The target is a DUF4262 domain-containing protein, and the sequence used may be one domain of it. The binder is a nanobody of 125 residues. Residues are numbered sequentially along each chain, so nanobody positions do not follow an antibody numbering scheme.

Target sequence: MLQILDVWGEGRIVQRMNGEDLITGFNDAYNLNKAGQLISNGPFAGGHIPNLIVVWEYDAPDFPLDDHAVPHVTLMGAPITRHVAEEMCRVVARHGKIYLYDPNETDRRMFEAVAIDQGMQLLGRFHPAELDPPFNEITLLAAYVYRAPTSPLPRPKTEH
Starting nanobody: QVQLQESGGGLVQAGGSLRLSCAASGRTDRLFSMGWFRQAPGKEREFVATIILKTGRTYYTDSVKGRFTISRDNAKNTVYLQMNSLKPDDTAVYYCAAIGLISSISDPTIGYYYWGQGTQVTVSS

Predicted starting complex, target first:
């Protein structure tokens, strides 16, 4: 069962630093990336990305998932376009969470505006060690965590 | 499973037009998107265009915007690539591609994607 989607992921959640999975028992963690993308860093550089969900291009990919299908969505240090932010908010499950690790500030503010417009709530900025497993095992510096609403609410598309 | 059959390739003069077709067969009810890639001699395969089958949203690589149009015929499970104002640089093998909708329930079918065999497009000056 798909539990975690790592947007632009290369296997950090699935693999441990020493060749073991980072998340023992989380076989349902998946990486969204483009076809042919290889692991770019670390001891597995050049290897195939595990649990790959393919998109064909980066600028405005629609994720091949149903609305509200994924309890946990992560993005770790990669740039965030507006369309990707919208897709992350679309696919995150009701009451689910989005975790932005070490985002640049411009992208974080844009993402937050999109997320709030979609009815999400910023829970806060955390050191990863404060989070529940497995999200506490990510060795980045900060995570911004957003929670999706439990039910659909009407909301204005735009103010103009 | 899904099979993809391309057609419509050929030789055309610069400034001319071609229409590529890709017919999908098999378990097409689970398809999420279809699209086109191309590979010119000595170059890596590159994205050209995609269409999201449920919504009809389209995406194009910059070099073809305004010249190429991707479309879908729902009744035939077929997508088309209308290529106008063709340039010699458009010469390539064009591949149809498809991505299946990911199910989280019981089947490890994550990463379902399919390629056609390719059709040659040659644009002469």
């Amino acid at each position: 069962m798909l539990q975690i989607l790592d947007v632009w992921g290369e296997g950090r959640i699935v693999q441990r630093m020493n060749g073991e999975d980072l998340i023992t028992g989380f076989n349902d963690a998946y990486n969204l990336n483009k076809a042919g993308q290889l692991i770019s860093n670390g001891p597995f550089a050049g290897g195939h990305i595990p649990n790959l969900i393919v998109v064909w291009e980066y600028d405005a990919p629609d994720f091949p998932l149903d609305d509200h299908a994924v309890p946990h969505v992560t993005l770790m240090g990669a740039p965030i376009t507006r369309h990707v932010a919208e897709e992350m908010c679309r696919v995150v499950a009701r009451h689910g969470k989005i975790y932005l690790y070490d985002p640049n500030e411009t992208d974080r503010r844009m993402f937050e505006a999109v997320a709030i417009d979609q009815g999400m709530q910023l829970l806060g900025r955390f050191h990863p060690a404060e989070l529940d497993p497995p999200f506490n095992e990510i060795t980045l510096l900060a995570a911004y965590v957003y929670r999706a609403p439990t039910s659909p609410l009407p909301r204005p598309k735009t103010e103009h | 499973q899904v099979q993809l059959q391309e057609s419509g390739g050929g030789l055309v003069q610069a400034g001319g037009s071609l229409r590529l077709s890709c017919a999908a067969s098999g378990r097409t009810d689970r398809l999420f998107s279809m699209g086109w890639f191309r590979q010119a001699p000595g170059k890596e395969r590159e994205f050209v265009a995609t269409i999201i089958l449920k919504t009809g949203r389209t995406y194009y690589t910059d070099s073809v915007k305004g010249r190429f149009t991707i479309s879908r015929d729902n009744a035939k499970n077929t997508v088309y690539l209308q290529m106008n104002s063709l340039k010699p640089d458009d010469t390539a093998v064009y591949y149809c591609a498809a991505i299946g909708l990911i199910s989280s329930i019981s089947d490890p079918t994550i990463g379902y994607y399919y390629w056609g065999q390719g059709t040659q497009v040659t644009v002469s000056s």

Everything here is modelled: the structures are computed, and each outcome is a predicted change in binding, not a measured one.

The starting design sits on a mostly loop-built face of the target. In CDR1, binder Phe32 packs on target Asp62, Phe63 and Pro64. In CDR2, Arg57 forms a salt bridge with target Asp62 and a hydrogen bond to His83, while the Tyr59 side chain hydrogen-bonds to Asp62 and to the backbone of Ala60. Ile52 lies against Asp62 as well. CDR3 supplies mostly apolar side chains: Ile99, Leu101, Ile102 and Ile110 cover parts of target Tyr30, Ile53, Val54, Trp56, Pro64 and Leu65. Framework residues Phe37 and Phe47 also rest on Trp56. This design is the first template.

## Mutant 1: p.Ile110Phe and p.Tyr113Glu

For this binder, p.Ile110Phe together with p.Tyr113Glu is predicted to hinder binding. Both positions are in CDR3. In the template, Ile110 packs on target Tyr30 and Ile53, and Tyr113 packs on Val54. The model does not place either new side chain reliably, so their contacts are unknown. One likely problem is the negative charge of Glu113 beside an apolar valine, but the pair does not show which change costs more. The template stays as it is.

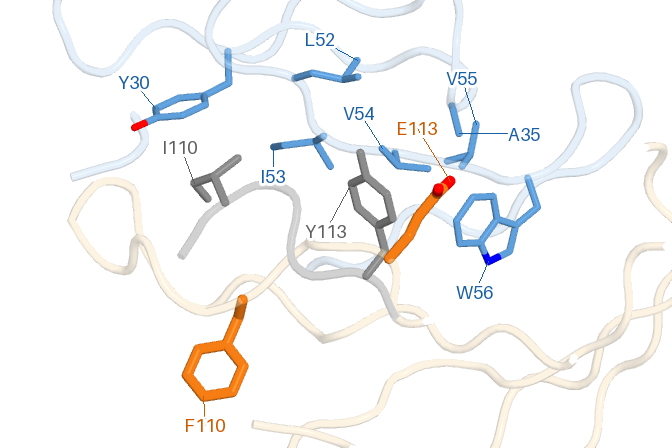
p.Ile110Phe and p.Tyr113Glu laid onto the earlier design's pose, with the old side chains in gray, the new ones in orange and target residues including Tyr30, Ile53 and Val54 in blue. Here and below, any dashes link polar atoms that lie close in one sampled model; only those that persist from model to model count as bonds in the text.

## Mutant 2: p.Arg57Tyr and p.Tyr59Trp

With p.Arg57Tyr and p.Tyr59Trp, the predicted hold of the binder on the target loosens. These CDR2 neighbors both serve target Asp62 in the template: Arg57 through a salt bridge, Tyr59 through a hydrogen bond. Arg57 also reaches His83, and Tyr59 reaches Ala60. The new side chains have no dependable modelled position. Tyrosine cannot replace arginine's positive charge opposite an aspartate, which probably contributes, though the share of each change is unresolved. The template is kept.

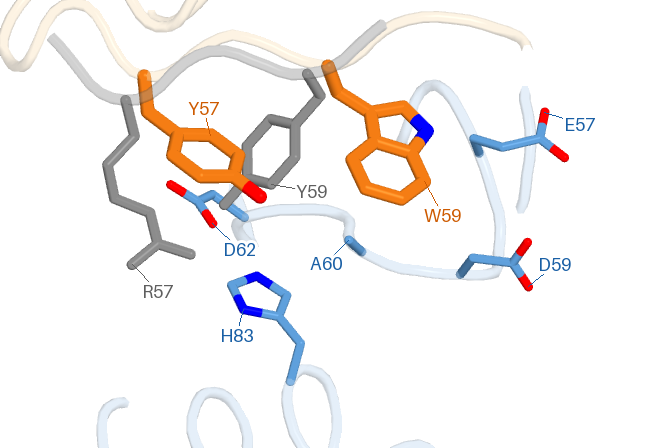
p.Arg57Tyr and p.Tyr59Trp near target Glu57, Asp59, Ala60, Asp62 and His83.

## Mutant 3: p.Phe32Met

annotation // p.Phe32Met // (probably a much worse binder, by prediction). Phe32, in CDR1, packs on target Asp62, Phe63 and Pro64 in the template. The model is unsure where Met32 goes. Methionine is also apolar, so greasiness alone does not seem to be enough here; the likely loss is the broad aromatic ring. The template does not change.

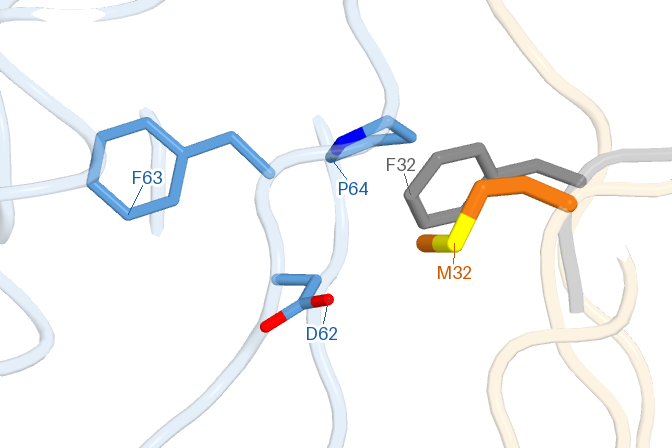
p.Phe32Met near target Asp62, Phe63 and Pro64.

## Mutant 4: p.Ala98Pro and p.Ser104Gly

With p.Ala98Pro and p.Ser104Gly, the association of this binder with the target seems, in the prediction, to deteriorate badly. Both CDR3 residues are marginal in the template: Ala98 only grazes target Trp56, and Ser104 only grazes Ala69. Neither replacement is placed with confidence. Contacts this slight do not explain so large a drop, and the pair leaves open which change is responsible. The template remains in place.

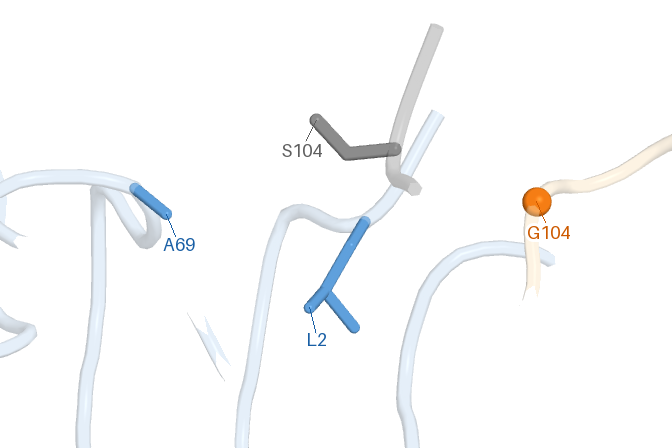
p.Ser104Gly laid onto the earlier design's pose, near target Leu2 and Ala69.

## Mutant 5: p.Ile52Thr

Logged p.Ile52Thr. Predicted affinity for the target: much improved. In the template, Ile52 of CDR2 packs its apolar side chain against target Asp62. Thr52 makes a hydrogen bond to that aspartate instead. Nearby, Arg57 now packs on His83, while Tyr59 packs on Glu57 and hydrogen-bonds to Asp59, giving up its bond to the backbone of Ala60. A small polar side chain probably suits an acidic neighbor better than a purely greasy one. This mutant becomes the template.

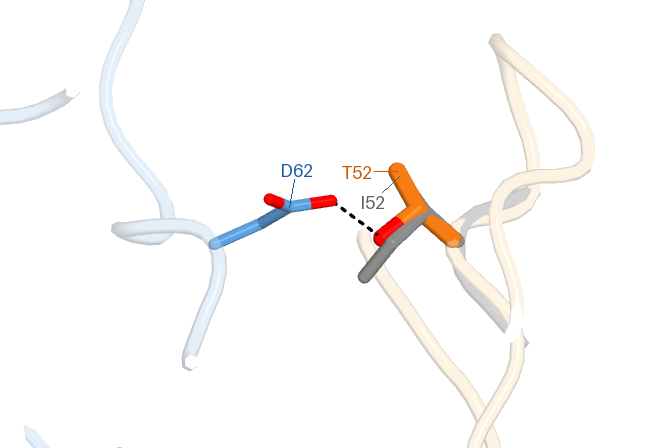
p.Ile52Thr near target Asp62.

## Mutant 6: p.Ser33Pro and p.Ile99Met

For this binder, p.Ser33Pro with p.Ile99Met is predicted to hinder binding strongly. Ser33, in CDR1, both packs on and hydrogen-bonds to target Trp56. Ile99, in CDR3, packs on Val54, Val55, Trp56 and Pro64. The model settles on no clear position for either new residue. Proline lacks serine's hydroxyl, so a lost polar contact with Trp56 is a plausible part of the cost, but the two changes cannot be separated. The template carries on unchanged.

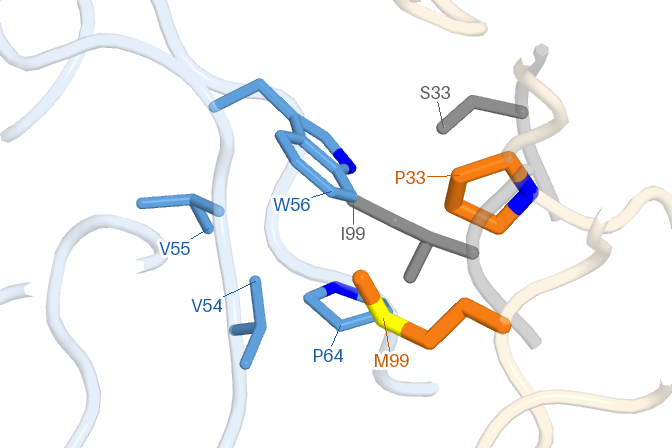
p.Ser33Pro and p.Ile99Met near target Val54, Val55, Trp56 and Pro64.

## Mutant 7: p.Ile110Val

With p.Ile110Val, the predicted hold of the binder on the target is essentially unchanged. Ile110 packs on target Tyr30 and Ile53 in the template, whereas the shorter Val110 keeps no steady contact with the target. Since the loss of that packing costs little in the prediction, a smaller apolar side chain appears to be tolerated here. With no clear gain, the template stays.

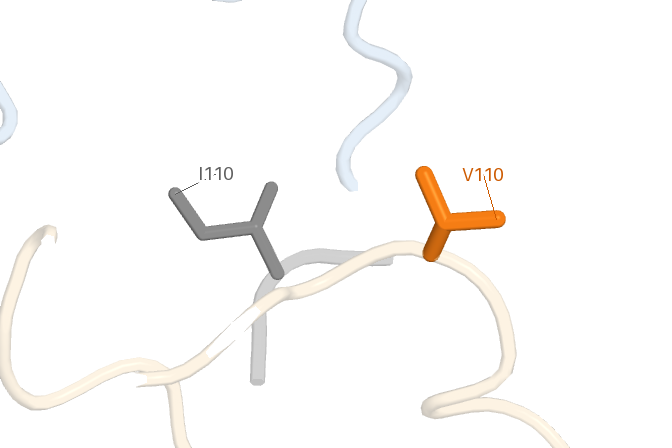
p.Ile110Val with the old binder laid onto the new pose, where no target residue is close enough to be drawn.

## Mutant 8: p.Leu101Arg

annotation // p.Leu101Arg // (probably a neutral change, by prediction). Leu101, in CDR3, packs on target Pro64 and Leu65. Arg101 touches Pro64 and Asp66 only lightly, and Thr50 elsewhere on the binder loses its hydrogen bond to Trp56. The apolar packing given up may be offset by the positive charge sitting near an aspartate. The template is not replaced.

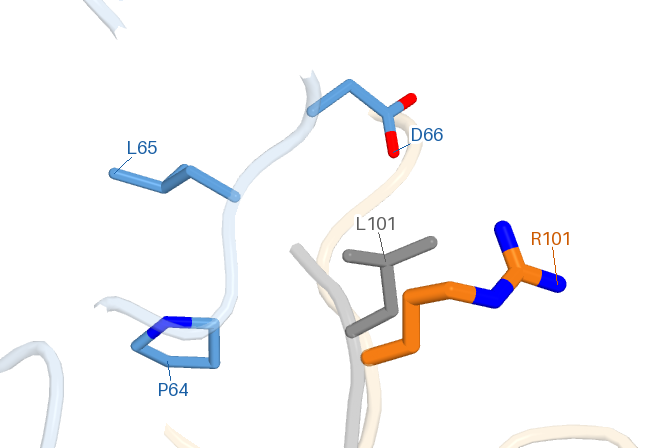
p.Leu101Arg near target Pro64, Leu65 and Asp66.

## Mutant 9: p.Gly35Asp

With p.Gly35Asp, the association of this binder with the target seems, in the prediction, to deteriorate sharply. Gly35, at the end of CDR1, has only a slight contact with target Trp56, and so does Asp35. Other residues rearrange: Arg30 gains a salt bridge with Asp66 and Thr55 a hydrogen bond to Asp62, while Ser33 and Thr50 lose their hydrogen bonds to Trp56. A charged side chain with no listed partner beside a large aromatic ring is a likely burden, and the gains elsewhere do not make up for it. The template holds its place.

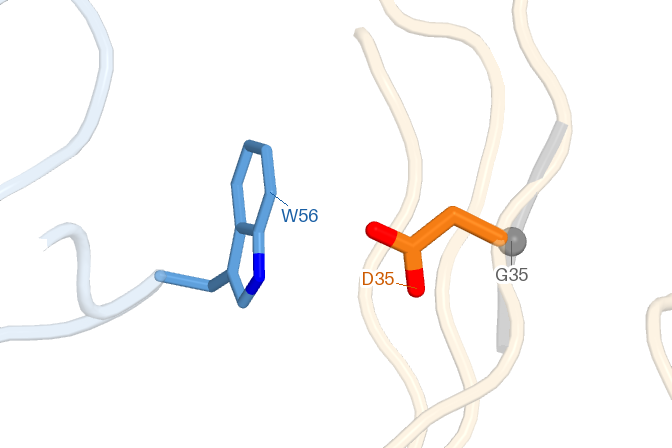
p.Gly35Asp with the old binder laid onto the new pose, near target Trp56.

## Mutant 10: p.Phe32Ser and p.Ile102Val

Logged p.Phe32Ser with p.Ile102Val. Predicted affinity for the target: worsened. Phe32 packs on target Asp62, Phe63 and Pro64; Ser32 keeps only Pro64. In CDR3, Val102 still packs on Ile53 and Leu65 and keeps the backbone-to-backbone hydrogen bond with Pro64, but loses its side-chain packing there. Serine is too small to cover what phenylalanine covers, which fits the drop, although valine's share is not isolated. The template is retained.

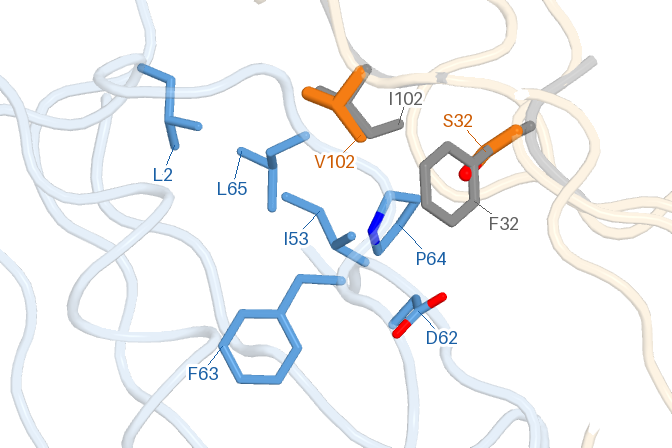
p.Phe32Ser and p.Ile102Val near target Ile53, Asp62, Phe63, Pro64 and Leu65.

## Mutant 11: p.Ser33Leu and p.Tyr59Ile

For this binder, p.Ser33Leu alongside p.Tyr59Ile is predicted to hinder binding. Leu33 still packs on target Trp56 but no longer hydrogen-bonds to it. Tyr59 packs on Glu57, Asp59 and Ala60 and hydrogen-bonds to Asp59 in the template; Ile59 just grazes Glu57 and Ala60. Both changes swap a polar group for a purely apolar side chain, and that loss of polar contact probably matters. How the cost divides is unknown. The template is unaltered.

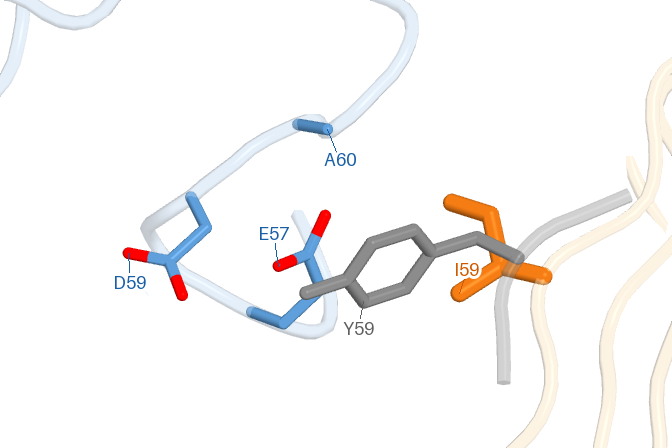
p.Tyr59Ile near target Glu57, Asp59 and Ala60.

## Mutant 12: p.Tyr113Phe

With p.Tyr113Phe, the predicted hold of the binder on the target tightens. Tyr113, late in CDR3, packs on target Val54. Phe113 keeps that contact and also packs on Ala35 and Trp56. The tyrosine hydroxyl has no listed polar partner on the target, so a fully apolar ring probably fits this greasy pocket better. This mutant becomes the new template, with Thr52 still in place.

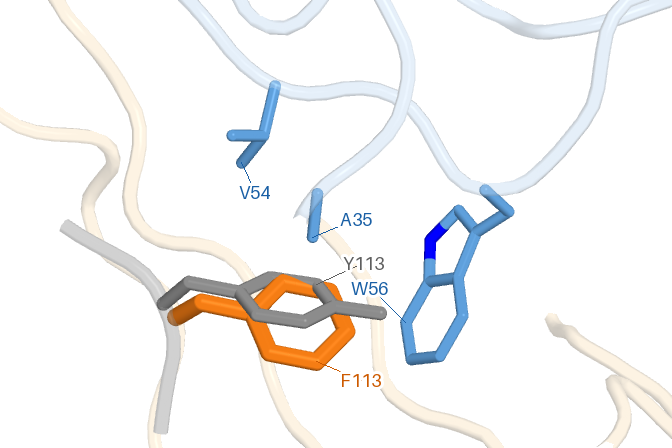
p.Tyr113Phe near target Ala35, Val54 and Trp56.

## Mutant 13: p.Ile105Leu

annotation // p.Ile105Leu // (probably a neutral change, by prediction). Ile105, in CDR3, packs on target Met1 and Leu2. Leu105 turns to Gln3, Tyr30 and Val70 instead, and its backbone hydrogen-bonds to Tyr30. Ile110 also gains packing on Tyr30. These contacts look richer, yet the prediction shows no clear benefit, and the contacts do not say why. The template is left alone.

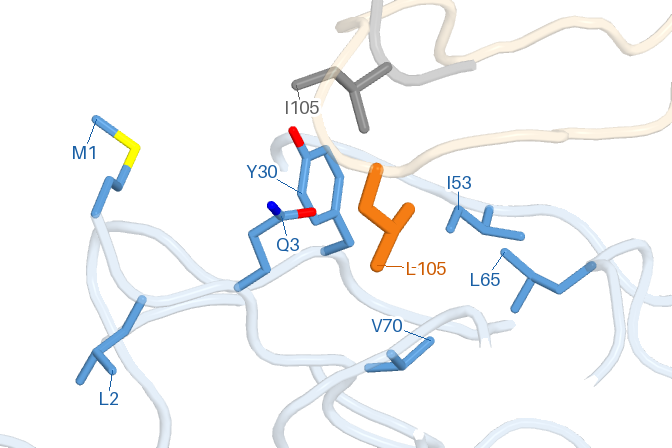
p.Ile105Leu near target Met1, Leu2, Gln3, Tyr30 and Val70.

## Mutant 14: p.Gly100Pro and p.Ile105Leu

With p.Gly100Pro and p.Ile105Leu, the association of this binder with the target seems, in the prediction, to improve. Position 100, in CDR3, only skims target Pro64 before and after. Leu105 packs on Gln3, Ile4, Tyr30 and Val70 in place of Met1 and Leu2. The whole pose shifts: Thr52 adds packing on Asp62, Thr55 hydrogen-bonds to Asp62 and Tyr59 packs on Trp56, while Ser33 loses its contacts with Trp56. Because p.Ile105Leu alone is neutral, the proline probably contributes, by itself or in combination, but it is not tested alone. This mutant is the template from here.

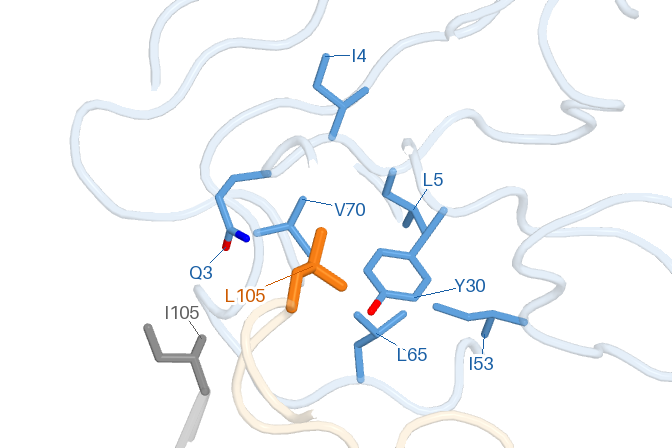
p.Ile105Leu from the paired mutant, with the old binder laid onto the new pose, near target Gln3, Ile4, Tyr30 and Val70.

## Mutant 15: p.Ile110Arg

Logged p.Ile110Arg. Predicted affinity for the target: worsened. Ile110 packs on target Tyr30 and Ile53; Arg110 holds on to Tyr30 only. Leu105 adjusts, gaining a backbone hydrogen bond to Tyr30 and packing on Leu65 but leaving Ile4. A long, charged side chain is probably a poor match for a patch that offers isoleucine an apolar surface. The template stands.

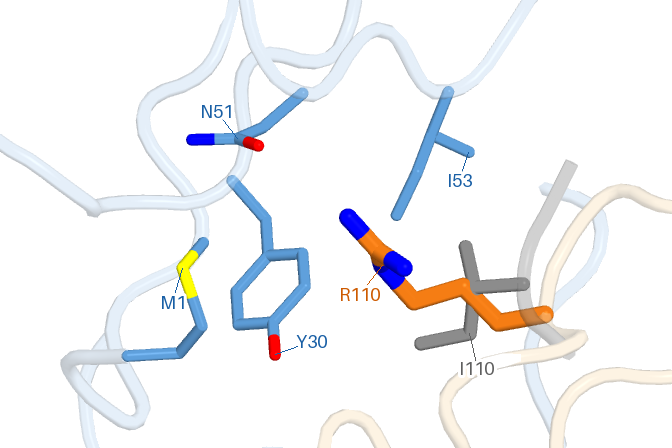
p.Ile110Arg near target Met1, Tyr30, Asn51 and Ile53.

## Mutant 16: p.Leu105Phe

For this binder, p.Leu105Phe is predicted to hinder binding. Leu105 packs on target Gln3, Ile4, Tyr30 and Val70. Phe105 keeps Tyr30 but otherwise moves to Met1 and Leu2. The pose shifts too: Ser33 recovers its contacts with Trp56, while Thr52 loses its packing on Asp62, Thr55 its hydrogen bond there and Tyr59 its packing on Trp56. The larger aromatic ring is probably too bulky for the place leucine occupies. The template is still the one to beat.

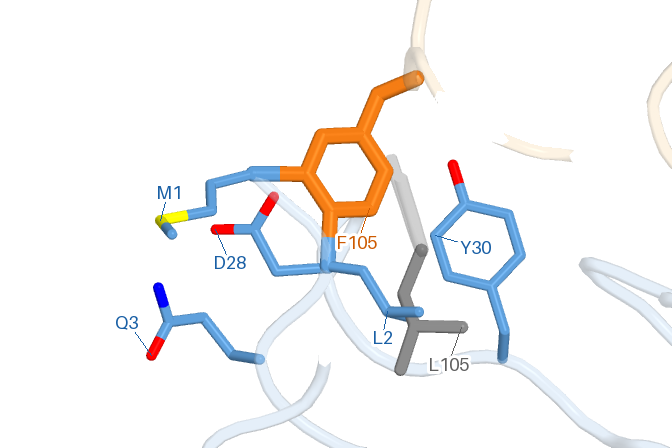
p.Leu105Phe with the old binder laid onto the new pose, near target Met1, Leu2, Gln3 and Tyr30.

## Mutant 17: p.Thr52His

With p.Thr52His, the predicted hold of the binder on the target loosens greatly. Thr52 packs on target Asp62 and hydrogen-bonds to it. His52 still packs there but makes no hydrogen bond, and both the Thr55 hydrogen bond and the Arg57 packing on Asp62 disappear. Histidine is polar too, so its greater size is the likelier fault, crowding a spot that several side chains share. The template is not displaced.

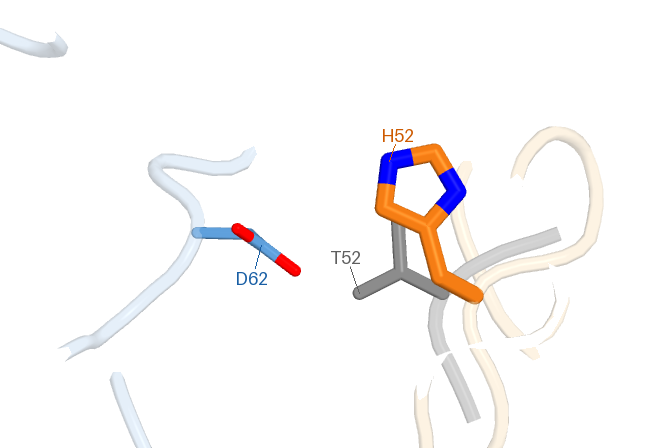
p.Thr52His near target Asp62.

## Mutant 18: p.Leu101Arg and p.Ile102Leu

annotation // p.Leu101Arg with p.Ile102Leu // (probably a worse binder, by prediction). Leu101 packs on target Leu65 and Asp66; Arg101 forms a salt bridge with Asp66. Leu102 keeps the packing of Ile102 on Ile53, Pro64 and Leu65, along with its backbone hydrogen bonds. Elsewhere, Thr52 and Thr55 lose contacts with Asp62, though Ser33 regains Trp56. The contacts at the changed positions do not explain the decline; the weaker grip on Asp62 may be part of it. The template is unchanged.

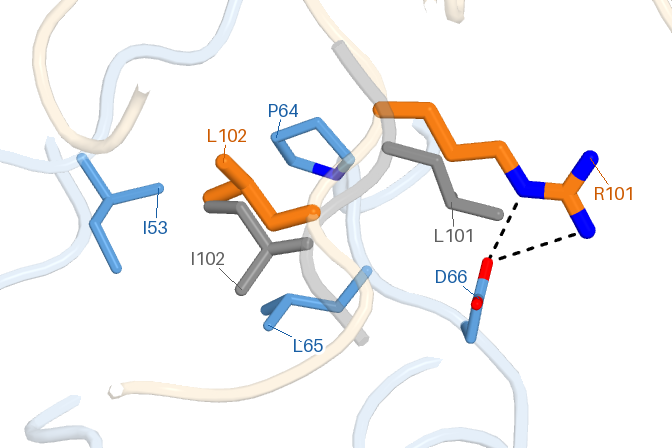
p.Leu101Arg and p.Ile102Leu near target Ile53, Pro64, Leu65 and Asp66.

## Best design and what the target wants

The best design overall is mutant 14, which carries p.Ile52Thr, p.Tyr113Phe, p.Gly100Pro and p.Ile105Leu. It is predicted to bind far better than the starting design.

Final nanobody: QVQLQESGGGLVQAGGSLRLSCAASGRTDRLFSMGWFRQAPGKEREFVATITLKTGRTYYTDSVKGRFTISRDNAKNTVYLQMNSLKPDDTAVYYCAAIPLISSLSDPTIGYFYWGQGTQVTVSS

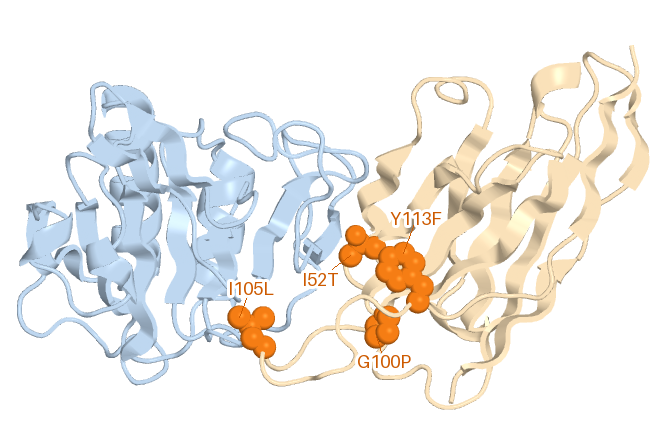
The whole final complex, with the target in pale blue, the binder in pale orange and the side chains that differ from the start as orange spheres.

Target Asp62 is the polar center of this site. The predictions favor a small hydrogen-bonding residue at binder position 52: threonine does well, while isoleucine and histidine do much worse. Arg57 supplies a matching positive charge, and Tyr59 adds polar contacts around it. Replacing either is unpromising, though both were changed only in pairs.

Position 32 calls for a phenylalanine over target Asp62, Phe63 and Pro64. Methionine is strongly disfavored, and serine fares badly alongside a second change. Around Trp56, the predictions favor Ser33 and Ile99, again judged only from pairs, and a bare glycine at position 35, where an aspartate is very costly.

The CDR3 side chains facing target Tyr30, Ile53 and Val54 should be apolar and of the right size. Phenylalanine suits position 113. Isoleucine or valine serves at 110, but arginine does not. Leucine works at 105 in the final pose, where phenylalanine is too much. Proline at 100 looks helpful, with its own effect unproven.

Position 101 is less certain: arginine is neutral alone and part of a worse pair later, so a salt bridge with Asp66 does not guarantee a gain. The broader lesson is to match Asp62 with compact polarity and positive charge, keep the apolar patches apolar, and avoid bulk or unpaired charge where the fit is close.